# Designing a minibinder for tail protein X

Target, tail protein X from Shinella (possibly one domain of it): MATIVTTTEGDMADEIAWKVYGDRPEGLVAILEANPGLCRYPPMLPAGLRILCPDLPERAPAAGASVRIFT

Starting binder, 86 residues: PSKKEELEEFVEEIKKNLKAMGYSDDEIERIAERLMEKLEKDPDAQEIVNIYKQTEAYYKRHIKSPEILAKIMATLLRNFLEILDQ

Co-folded model of the target and the binder:
């Protein structure tokens, strides 16, 4: 089930990812993908943003995995 | 230095990052052209550049995996391009 986190002053995007997903490096990427507007903020976020934290899929096989930022 | 020159320097840095990630020269040039065109038209372009650099510097210090760092920065770049289209 996806989680919504409301930011407080001084929250960092990677800190939110750590709190929601633990020490999973793909968590921050998932948050950034689910919240495209975050790219307009520095890593320190203003209070009152609602951050969608999607459920992470079970770790997929690494074969063929790559970042494709343009389709 | 003009606004255009500052944007060109930023775009050159982005091209270096994309090359390090394994993008082809043709892909890099297409991305660079789109990015430069959108930044020249956006009144907030300097703020966007500053935020990207600030974010990159922060994550370089905190993320040890070059692969994960590259994925984060590529995602931010894509999101910038999508938002600038709006």
């Amino acid at each position: 089930m996806a989680t919504i986190v409301t930011t407080t002053e001084g929250d960092m995007a990677d800190e939110i990812a750590w709190k929601v997903y633990g020490d999973r490096p793909e968590g921050l990427v998932a948050i950034l993908e689910a919240n495209p507007g975050l790219c307009r903020y520095p890593p320190m976020l203003p209070a009152g943003l609602r951050i969608l934290c999607p459920d992470l899929p079970e770790r997929a096989p690494a074969a063929g995995a790559s970042v494709r930022i343009f389709t | 230095p003009s606004k255009k020159e500052e944007l060109e320097e930023f775009v050159e840095e982005i091209k270096k990052n994309l090359k390090a990630m394994g993008y082809s020269d043709d892909e890099i040039e297409r991305i660079a052209e789109r990015l430069m065109e959108k930044l020249e038209k956006d009144p907030d372009a300097q703020e966007i550049v500053n935020i990207y650099k600030q974010t990159e510097a922060y994550y370089k210090r905190h993320i040890k995996s070059p692969e994960i760092l590259a994925k984060i920065m590529a995602t931010l770049l894509r999101n910038f391009l999508e938002i600038l289209d709006q």

The site on the target mixes greasy and charged surface. Pro25, Leu28, Val29 and Leu32 offer a nonpolar stretch, with Glu33 at its side. Pro36, Cys39 and Arg40 follow, then a loop of Tyr41, Pro42 and Pro43. Met12 and Asp14 complete the site. The starting binder covered it mainly with its helices 3 and 4, and also touched the target's tail, from Val67 to Phe70.

Nothing here was made or tested in a laboratory: the structures and the outcomes are all computed predictions. Each trial altered the template, meaning the best design so far, and a variant became the new template only if it was predicted to bind better.

## The nonpolar stretch and the target's tail

Trial 1 combined two replacements on the binder's helix 4: isoleucine 68 to lysine and isoleucine 72 to tyrosine. Predicted affinity fell sharply, and the template stayed. Ile68 had rested against the target's Pro25, and Ile72 against Leu28 and Leu32. The variant gave no dependable pose, so its new contacts can't be read. Lysine's charge probably suited the nonpolar surface poorly, though the pair can't be separated.

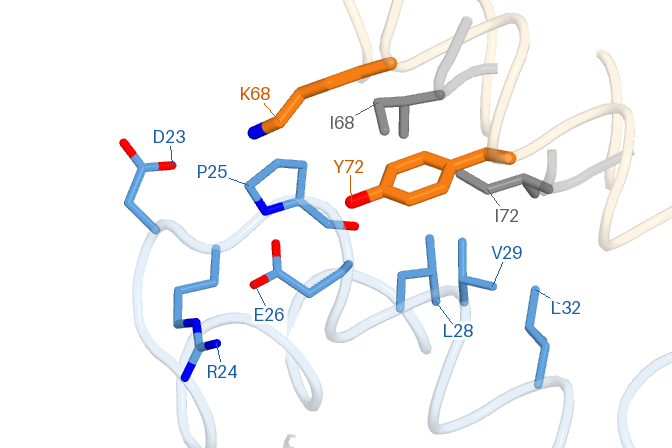
Isoleucine 68 to lysine and isoleucine 72 to tyrosine, with the old side chains gray, the new ones orange and target residues including Pro25, Leu28 and Leu32 blue; the variant is laid onto the earlier design's pose. Dashes in these pictures mark polar contacts in a single prediction; the text goes by what most predictions agree on, which may be fewer bonds.

Trial 2 joined isoleucine 31 to phenylalanine, on helix 2, with leucine 81 to arginine, on helix 4. The variant came out behind in the prediction and was dropped. In the template both residues touched the target's Phe70; afterward neither held a lasting contact. A charged arginine is a weaker partner for a nonpolar ring, which may explain part of the loss.

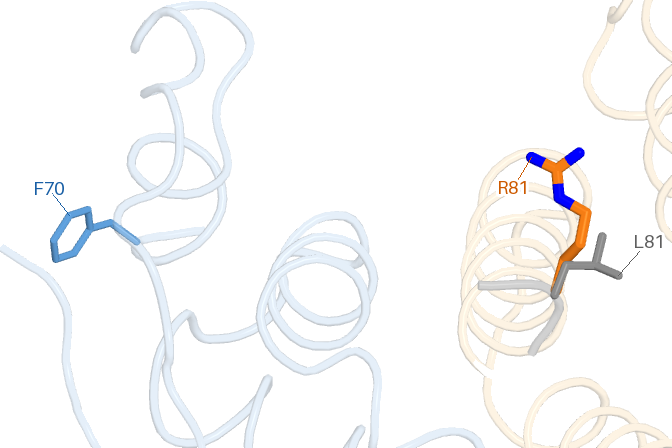
Leucine 81 to arginine, beside the target's Phe70.

Trial 3 changed two neighbors on helix 4: leucine 77 to isoleucine and arginine 78 to histidine. The prediction barely moved, so the template was kept. Leu77 had touched the target's Phe70 and Arg78 had touched Ile69, and both contacts disappeared. Since the score held, these two tail contacts perhaps contributed little.

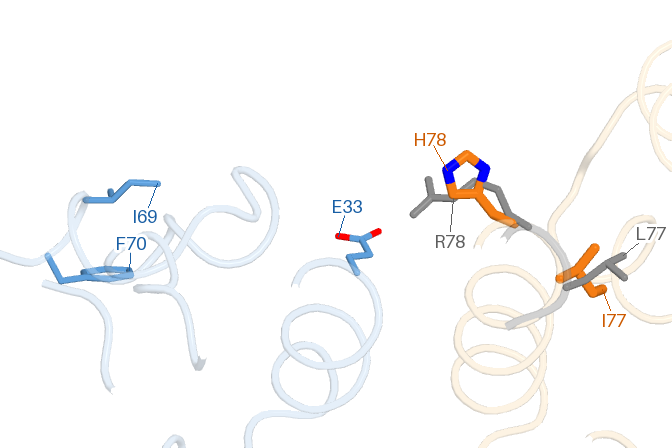
Leucine 77 to isoleucine and arginine 78 to histidine, near the target's Glu33, Ile69 and Phe70.

## The binder's tyrosines, Asp14 and the tail

Trial 4 paired tyrosine 59 to phenylalanine, on helix 3, with arginine 78 to tyrosine, on helix 4. The result was inferior by the score, and the template stood. Phe59 still touched the target's Asp14 and Leu28, as Tyr59 had. Tyr78 kept Ile69 and added Phe70. The contacts therefore don't account for the predicted loss.

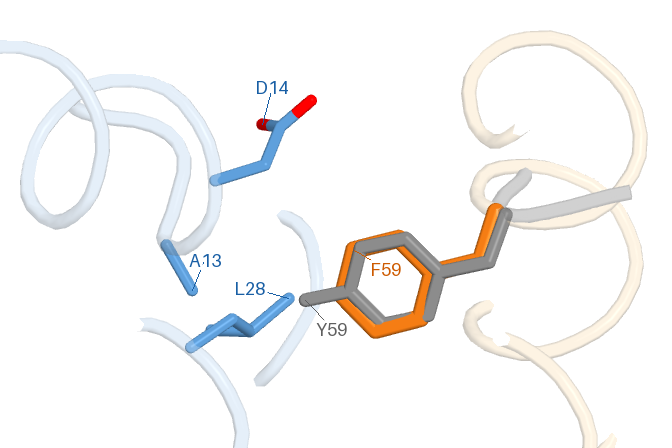
Tyrosine 59 to phenylalanine, near the target's Ala13, Asp14 and Leu28.

Trial 5 brought together tyrosine 23 to phenylalanine, in a loop, and tyrosine 59 to glutamate. A large predicted loss followed, and the template was unchanged. Tyr23's side chain had hydrogen-bonded to the backbone of the target's Ile69, which phenylalanine, lacking the hydroxyl, can't do. Tyr59 had sat against Asp14 and Leu28, and a negative glutamate near Asp14 would likely be repelled. The model couldn't place this variant reliably, so neither change can be singled out.

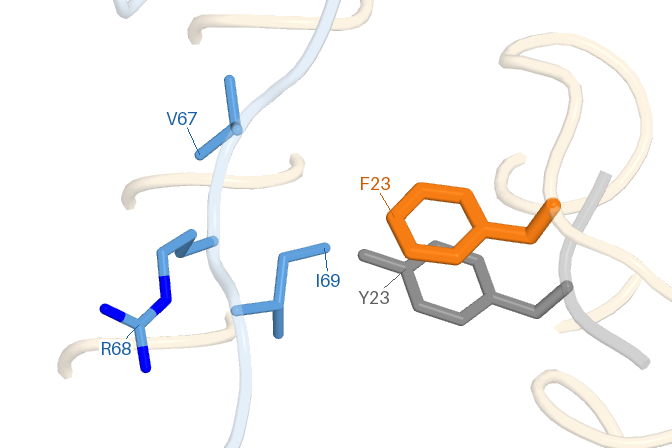
Tyrosine 23 to phenylalanine, near the target's Val67, Arg68 and Ile69.

Trial 6 made two replacements on helix 3: aspartate 44 to valine and tyrosine 58 to phenylalanine. The modelled interaction became much weaker, and the template remained. Tyr58 had touched the target's Met12, Asp14 and Pro43 while hydrogen-bonding to Asp14; Asp44 had only a marginal contact with Arg40. No trustworthy pose emerged. Losing the hydroxyl that served Asp14 is a plausible cause, but the loss of Asp44's negative charge came with it.

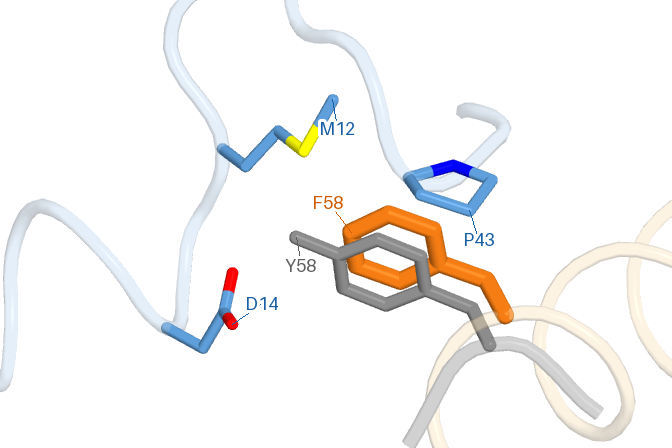
Tyrosine 58 to phenylalanine, beside the target's Met12, Asp14 and Pro43.

## Cys39, Arg40 and the proline loop

Trial 7 altered helix 4 twice, asparagine 79 to phenylalanine and leucine 84 to aspartate. Predicted affinity dropped heavily, leaving the template in place. Asn79's side chain had hydrogen-bonded to the backbone of the target's Leu32 and touched Pro36 and Cys39. Leu84 had made only slight contact with Arg40. Phenylalanine can't supply that hydrogen bond, which may have mattered, but the pose was too uncertain to show what replaced it.

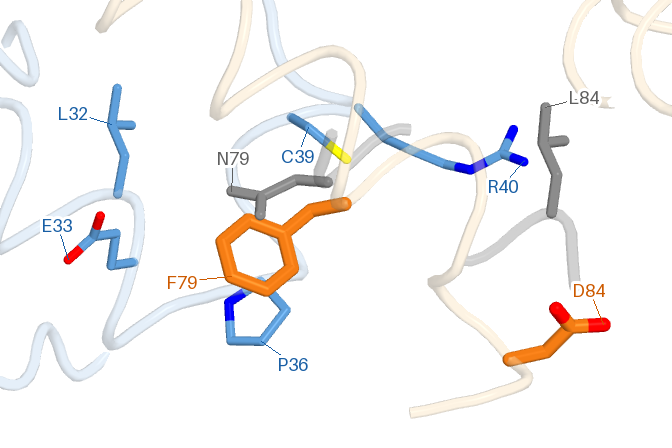
Asparagine 79 to phenylalanine and leucine 84 to aspartate, near the target's Leu32, Glu33, Pro36, Cys39 and Arg40.

Trial 8 tested isoleucine 51 to arginine, on helix 3, with leucine 81 to glutamine, on helix 4. It finished far behind in the prediction, and the template held. Ile51 had lain against the target's Arg40, Tyr41 and Pro42, and Leu81 against Phe70. The binding pose was no longer well defined. An arginine facing the target's Arg40 probably brought repulsion between like charges, though the change at 81 may have contributed.

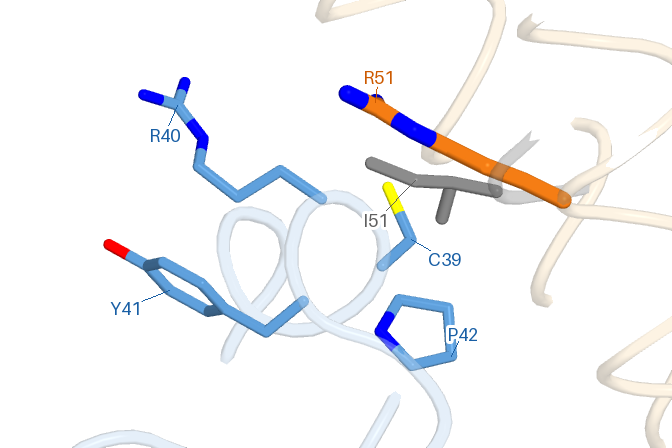
Isoleucine 51 to arginine, near the target's Cys39, Arg40, Tyr41 and Pro42.

Trial 9 replaced two adjacent residues of helix 3: glutamine 54 to methionine and threonine 55 to asparagine. Predicted affinity rose, and this variant became the new template. Gln54 had hardly met the target's Pro42 and Pro43, whereas Met54 rested firmly on both. Asn55 kept Thr55's contact with Pro43, and its side chain gained a hydrogen bond to the backbone of Tyr41. A nonpolar side chain over the prolines and a polar one beside them seem a sensible match, but their shares are unknown. Phe80's contact with Cys39 was lost.

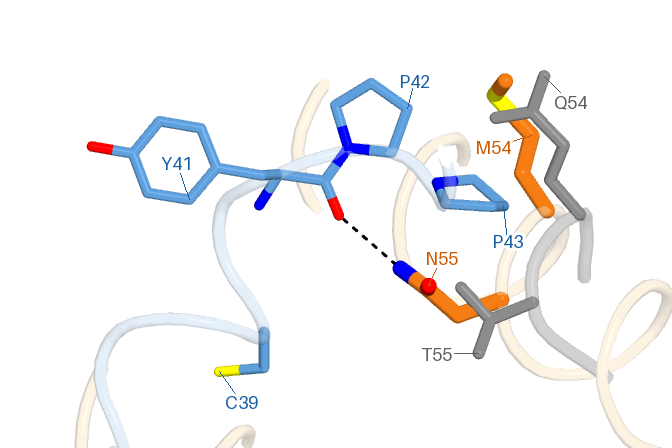
Glutamine 54 to methionine and threonine 55 to asparagine, near the target's Cys39, Tyr41, Pro42 and Pro43.

Trial 10 carried arginine 78 to tryptophan and asparagine 79 to threonine, both on helix 4. The outcome was a severe predicted loss, so the trial 9 design remained the template. Position 78 had no lasting contact with the target before or after. Thr79 kept Pro36 but lost Cys39 and the hydrogen bond to Leu32's backbone, the likelier source of the loss. Ile83 also moved from Cys39 and Arg40 to Pro36, while Asp42 gained a salt bridge with Arg40 that didn't make up for it.

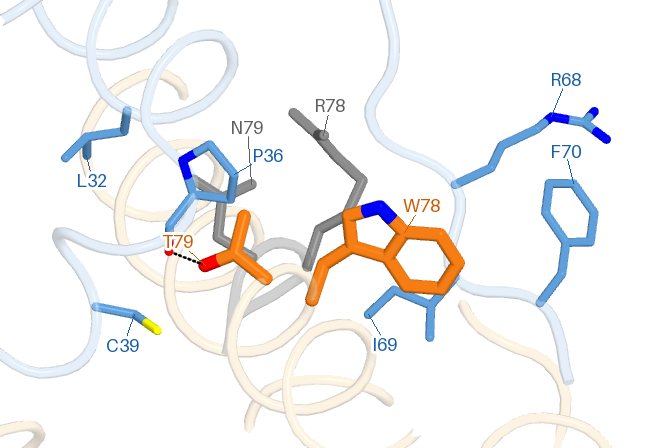
Arginine 78 to tryptophan and asparagine 79 to threonine, near target residues including Leu32, Pro36 and Cys39, with the old binder laid onto the new pose.

## Helix 4 beside Leu32, helix 3 beside the prolines

Trial 11 placed threonine 75 to leucine next to leucine 76 to histidine. The variant scored below the template, which was retained. Leu75 kept Thr75's contacts with the target's Leu32 and Glu33 and added Val29 and Ile69. His76 hydrogen-bonded to the backbone of Cys39, where Leu76 had made only glancing contact. Yet the whole pose shifted, and Ile51 lost Pro42 while Ile83 lost Cys39. Those losses may have outweighed the local gains.

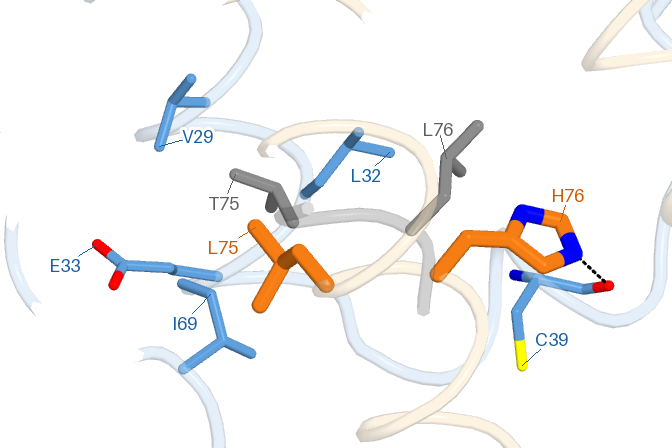
Threonine 75 to leucine and leucine 76 to histidine, near the target's Val29, Leu32, Glu33, Cys39 and Ile69, with the old binder laid onto the new pose.

Trial 12 put together methionine 54 to histidine and leucine 76 to arginine. The prediction was essentially level, and the template didn't change. His54 kept the target's Pro43 but gave up Pro42. Arg76 made fuller contact with Leu32 and Cys39 than Leu76 had. One change may have offset the other, but the pair can't show it.

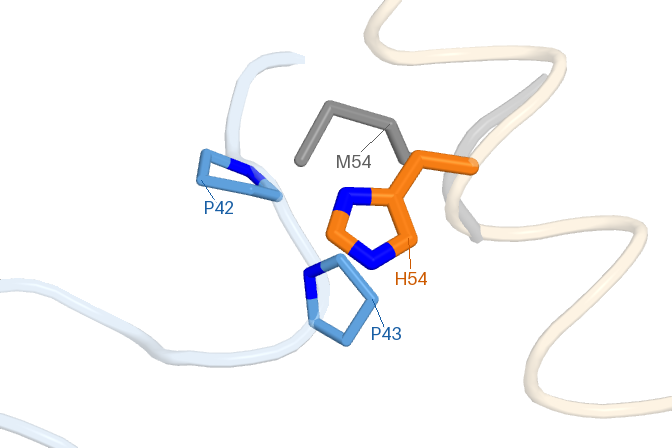
Methionine 54 to histidine, beside the target's Pro42 and Pro43.

Trial 13 swapped similar side chains on helix 4, isoleucine 68 to leucine and leucine 84 to valine. It came out ahead in the prediction and became the template. Leu68 stayed on the target's Pro25, as Ile68 had, and position 84 lacked a lasting contact either way. Lys71 lost Val29, and Ile72 lost Leu32. Nothing in these contacts explains the gain.

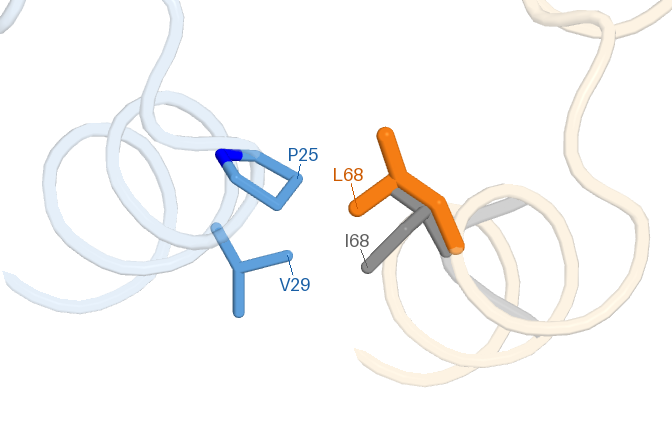
Isoleucine 68 to leucine, near the target's Pro25 and Val29.

Trial 14 introduced asparagine 55 to phenylalanine and isoleucine 83 to valine. Predicted affinity fell a long way, and the trial 13 design stayed the template. Phe55 touched both Pro42 and Pro43 but could no longer hydrogen-bond to Tyr41's backbone. Val83 met Pro36 instead of Cys39 and Arg40, and the pose shifted. The lost hydrogen bond probably hurt, although the change at 83 clouds the picture.

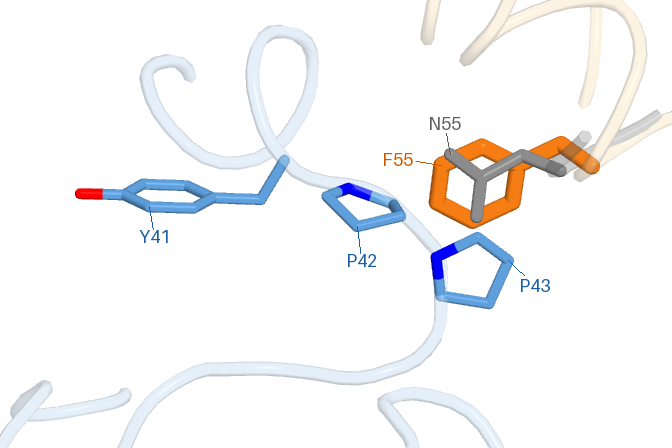
Asparagine 55 to phenylalanine, near the target's Tyr41, Pro42 and Pro43, with the old binder laid onto the new pose.

## From Glu33 across to Arg40

Trial 15 applied aspartate 25 to asparagine, on helix 2, and threonine 75 to valine. It brought no real change in the prediction, and the template was kept. Position 25 had no steady partner on the target in either version. Val75 held the same target residues as Thr75, Leu32 and Glu33, which fits the level result. Arg78 gained a salt bridge with Glu33 and Gln86 a hydrogen bond to Arg40, without a visible benefit.

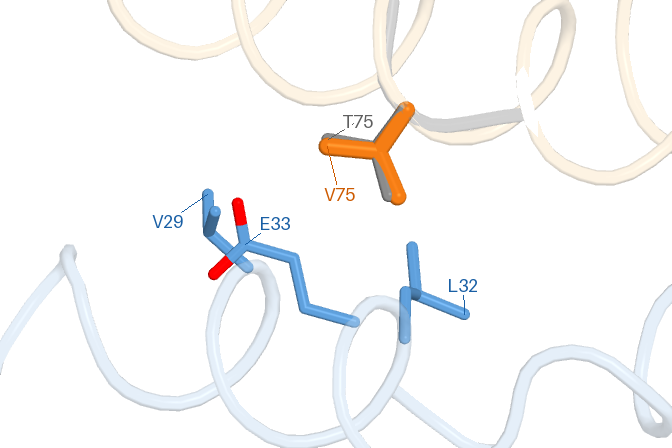
Threonine 75 to valine, near the target's Val29, Leu32 and Glu33.

Trial 16 changed helix 3 at two places, isoleucine 51 to serine and asparagine 55 to valine. A predicted loss resulted, and the template stayed. Ser51's side chain hydrogen-bonded to Arg40's backbone and still touched Tyr41 and Pro42. Val55 reached Pro42 and Pro43 but lost the hydrogen bond to Tyr41's backbone. Less nonpolar surface at 51 and the missing polar group at 55 could both have contributed.

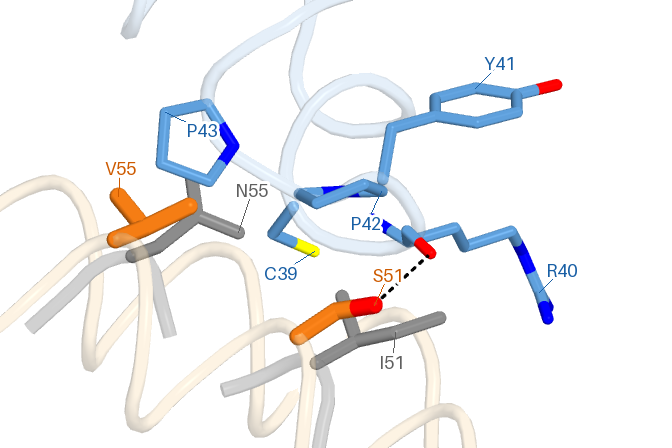
Isoleucine 51 to serine and asparagine 55 to valine, near the target's Cys39, Arg40, Tyr41, Pro42 and Pro43.

Trial 17 joined isoleucine 48 to leucine, on helix 3, with isoleucine 72 to valine, on helix 4. The modelled interaction grew stronger, and the variant took over as template. Leu48 gained a contact with the target's Arg40 that Ile48 had lacked, while Val72 kept Ile72's place on Leu28. Ile51 lost Pro42. The new contact at 48 may have helped, though the pair leaves this open.

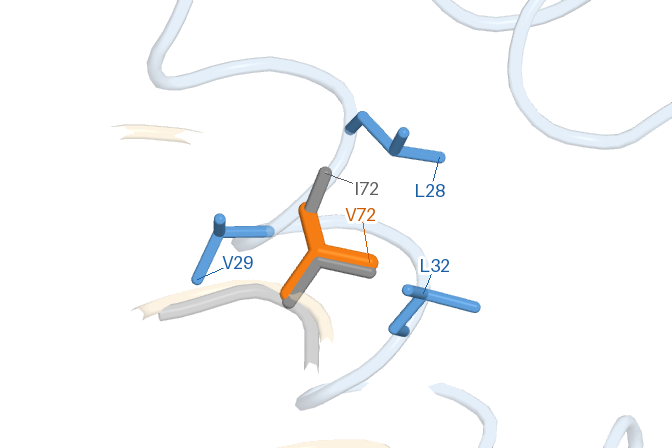
Isoleucine 72 to valine, near the target's Leu28, Val29 and Leu32.

Trial 18 set two aromatic rings on helix 3: leucine 48 to phenylalanine and methionine 54 to phenylalanine. By the score it was greatly inferior, and the trial 17 design remained the template. Phe54 still touched Pro42 and Pro43, but Phe48 lost Arg40 and made only faint contact with Cys39. The pose shifted, and Ile83 let go of Cys39 and Arg40. The larger rings may have forced that shift.

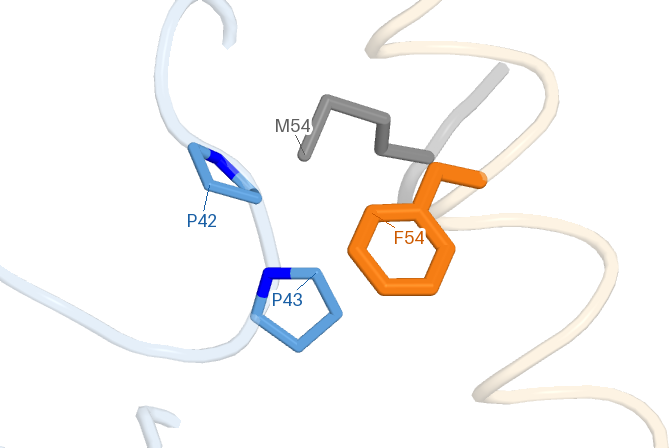
Methionine 54 to phenylalanine, near the target's Pro42 and Pro43, with the old binder laid onto the new pose.

Trial 19 combined asparagine 50 to glutamate, on helix 3, with isoleucine 83 to lysine, on helix 4. The two designs were nearly tied in the prediction, so the template was not replaced. Position 50 had no steady target contact before or after. Lys83 kept Cys39 but brought its positive charge close to Arg40. That should be unfavorable, yet no net loss appeared, and the contacts don't say why.

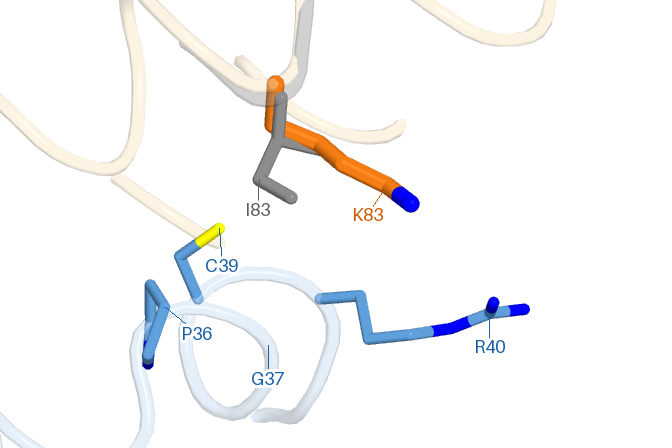
Isoleucine 83 to lysine, near the target's Pro36, Gly37, Cys39 and Arg40.

The best design overall was therefore the one from trial 17, with a large predicted gain over the starting binder. It carries Leu48, Met54, Asn55, Leu68, Val72 and Val84.

Final binder: PSKKEELEEFVEEIKKNLKAMGYSDDEIERIAERLMEKLEKDPDAQELVNIYKMNEAYYKRHIKSPELLAKVMATLLRNFLEIVDQ

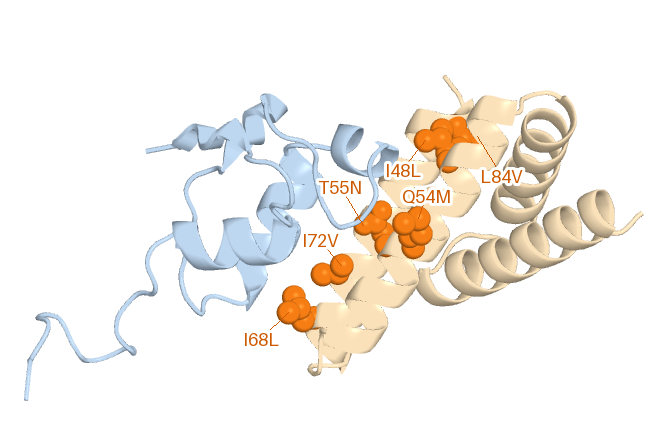
The whole final complex, with the target pale blue, the binder pale orange and the side chains that differ from the start shown as orange spheres.

## What this target wants from a binder

The predictions favor a binder that lays helices 3 and 4 across the site. On helix 3, nonpolar side chains suit positions 48, 51 and 54: Leu48 and Ile51 against Arg40 and its surroundings, Met54 on Pro42 and Pro43. Position 55 favors asparagine, which bonds to Tyr41's backbone; both nonpolar substitutes lost that bond and scored worse, though each had a partner change. Tyr58 is best kept for its hydrogen bond to Asp14, and Tyr59 for its place on Leu28, although the evidence for each comes from paired replacements.

On helix 4, modest nonpolar residues fit at 68 and 72, facing Pro25 and Leu28. Asn79 looks valuable for its bond to Leu32's backbone and its contacts with Pro36 and Cys39: both substitutes tried there came with large predicted losses. Position 75 accepted threonine or valine beside Leu32 and Glu33. Position 83 is less clear, since lysine was tolerated there while valine appeared in a much weaker variant.

The predictions advise against arginine at 51, near Arg40, and give reason for caution with lysine at 68 and with large aromatic rings at 48, 54, 55 and 79. Contacts with the target's tail seem less essential: the final interface has none with Ile69 or Phe70. Still, several variants altered at tail-facing positions scored worse, so that point stays tentative. Most replacements were tested in pairs, and single changes would be the way to separate their effects.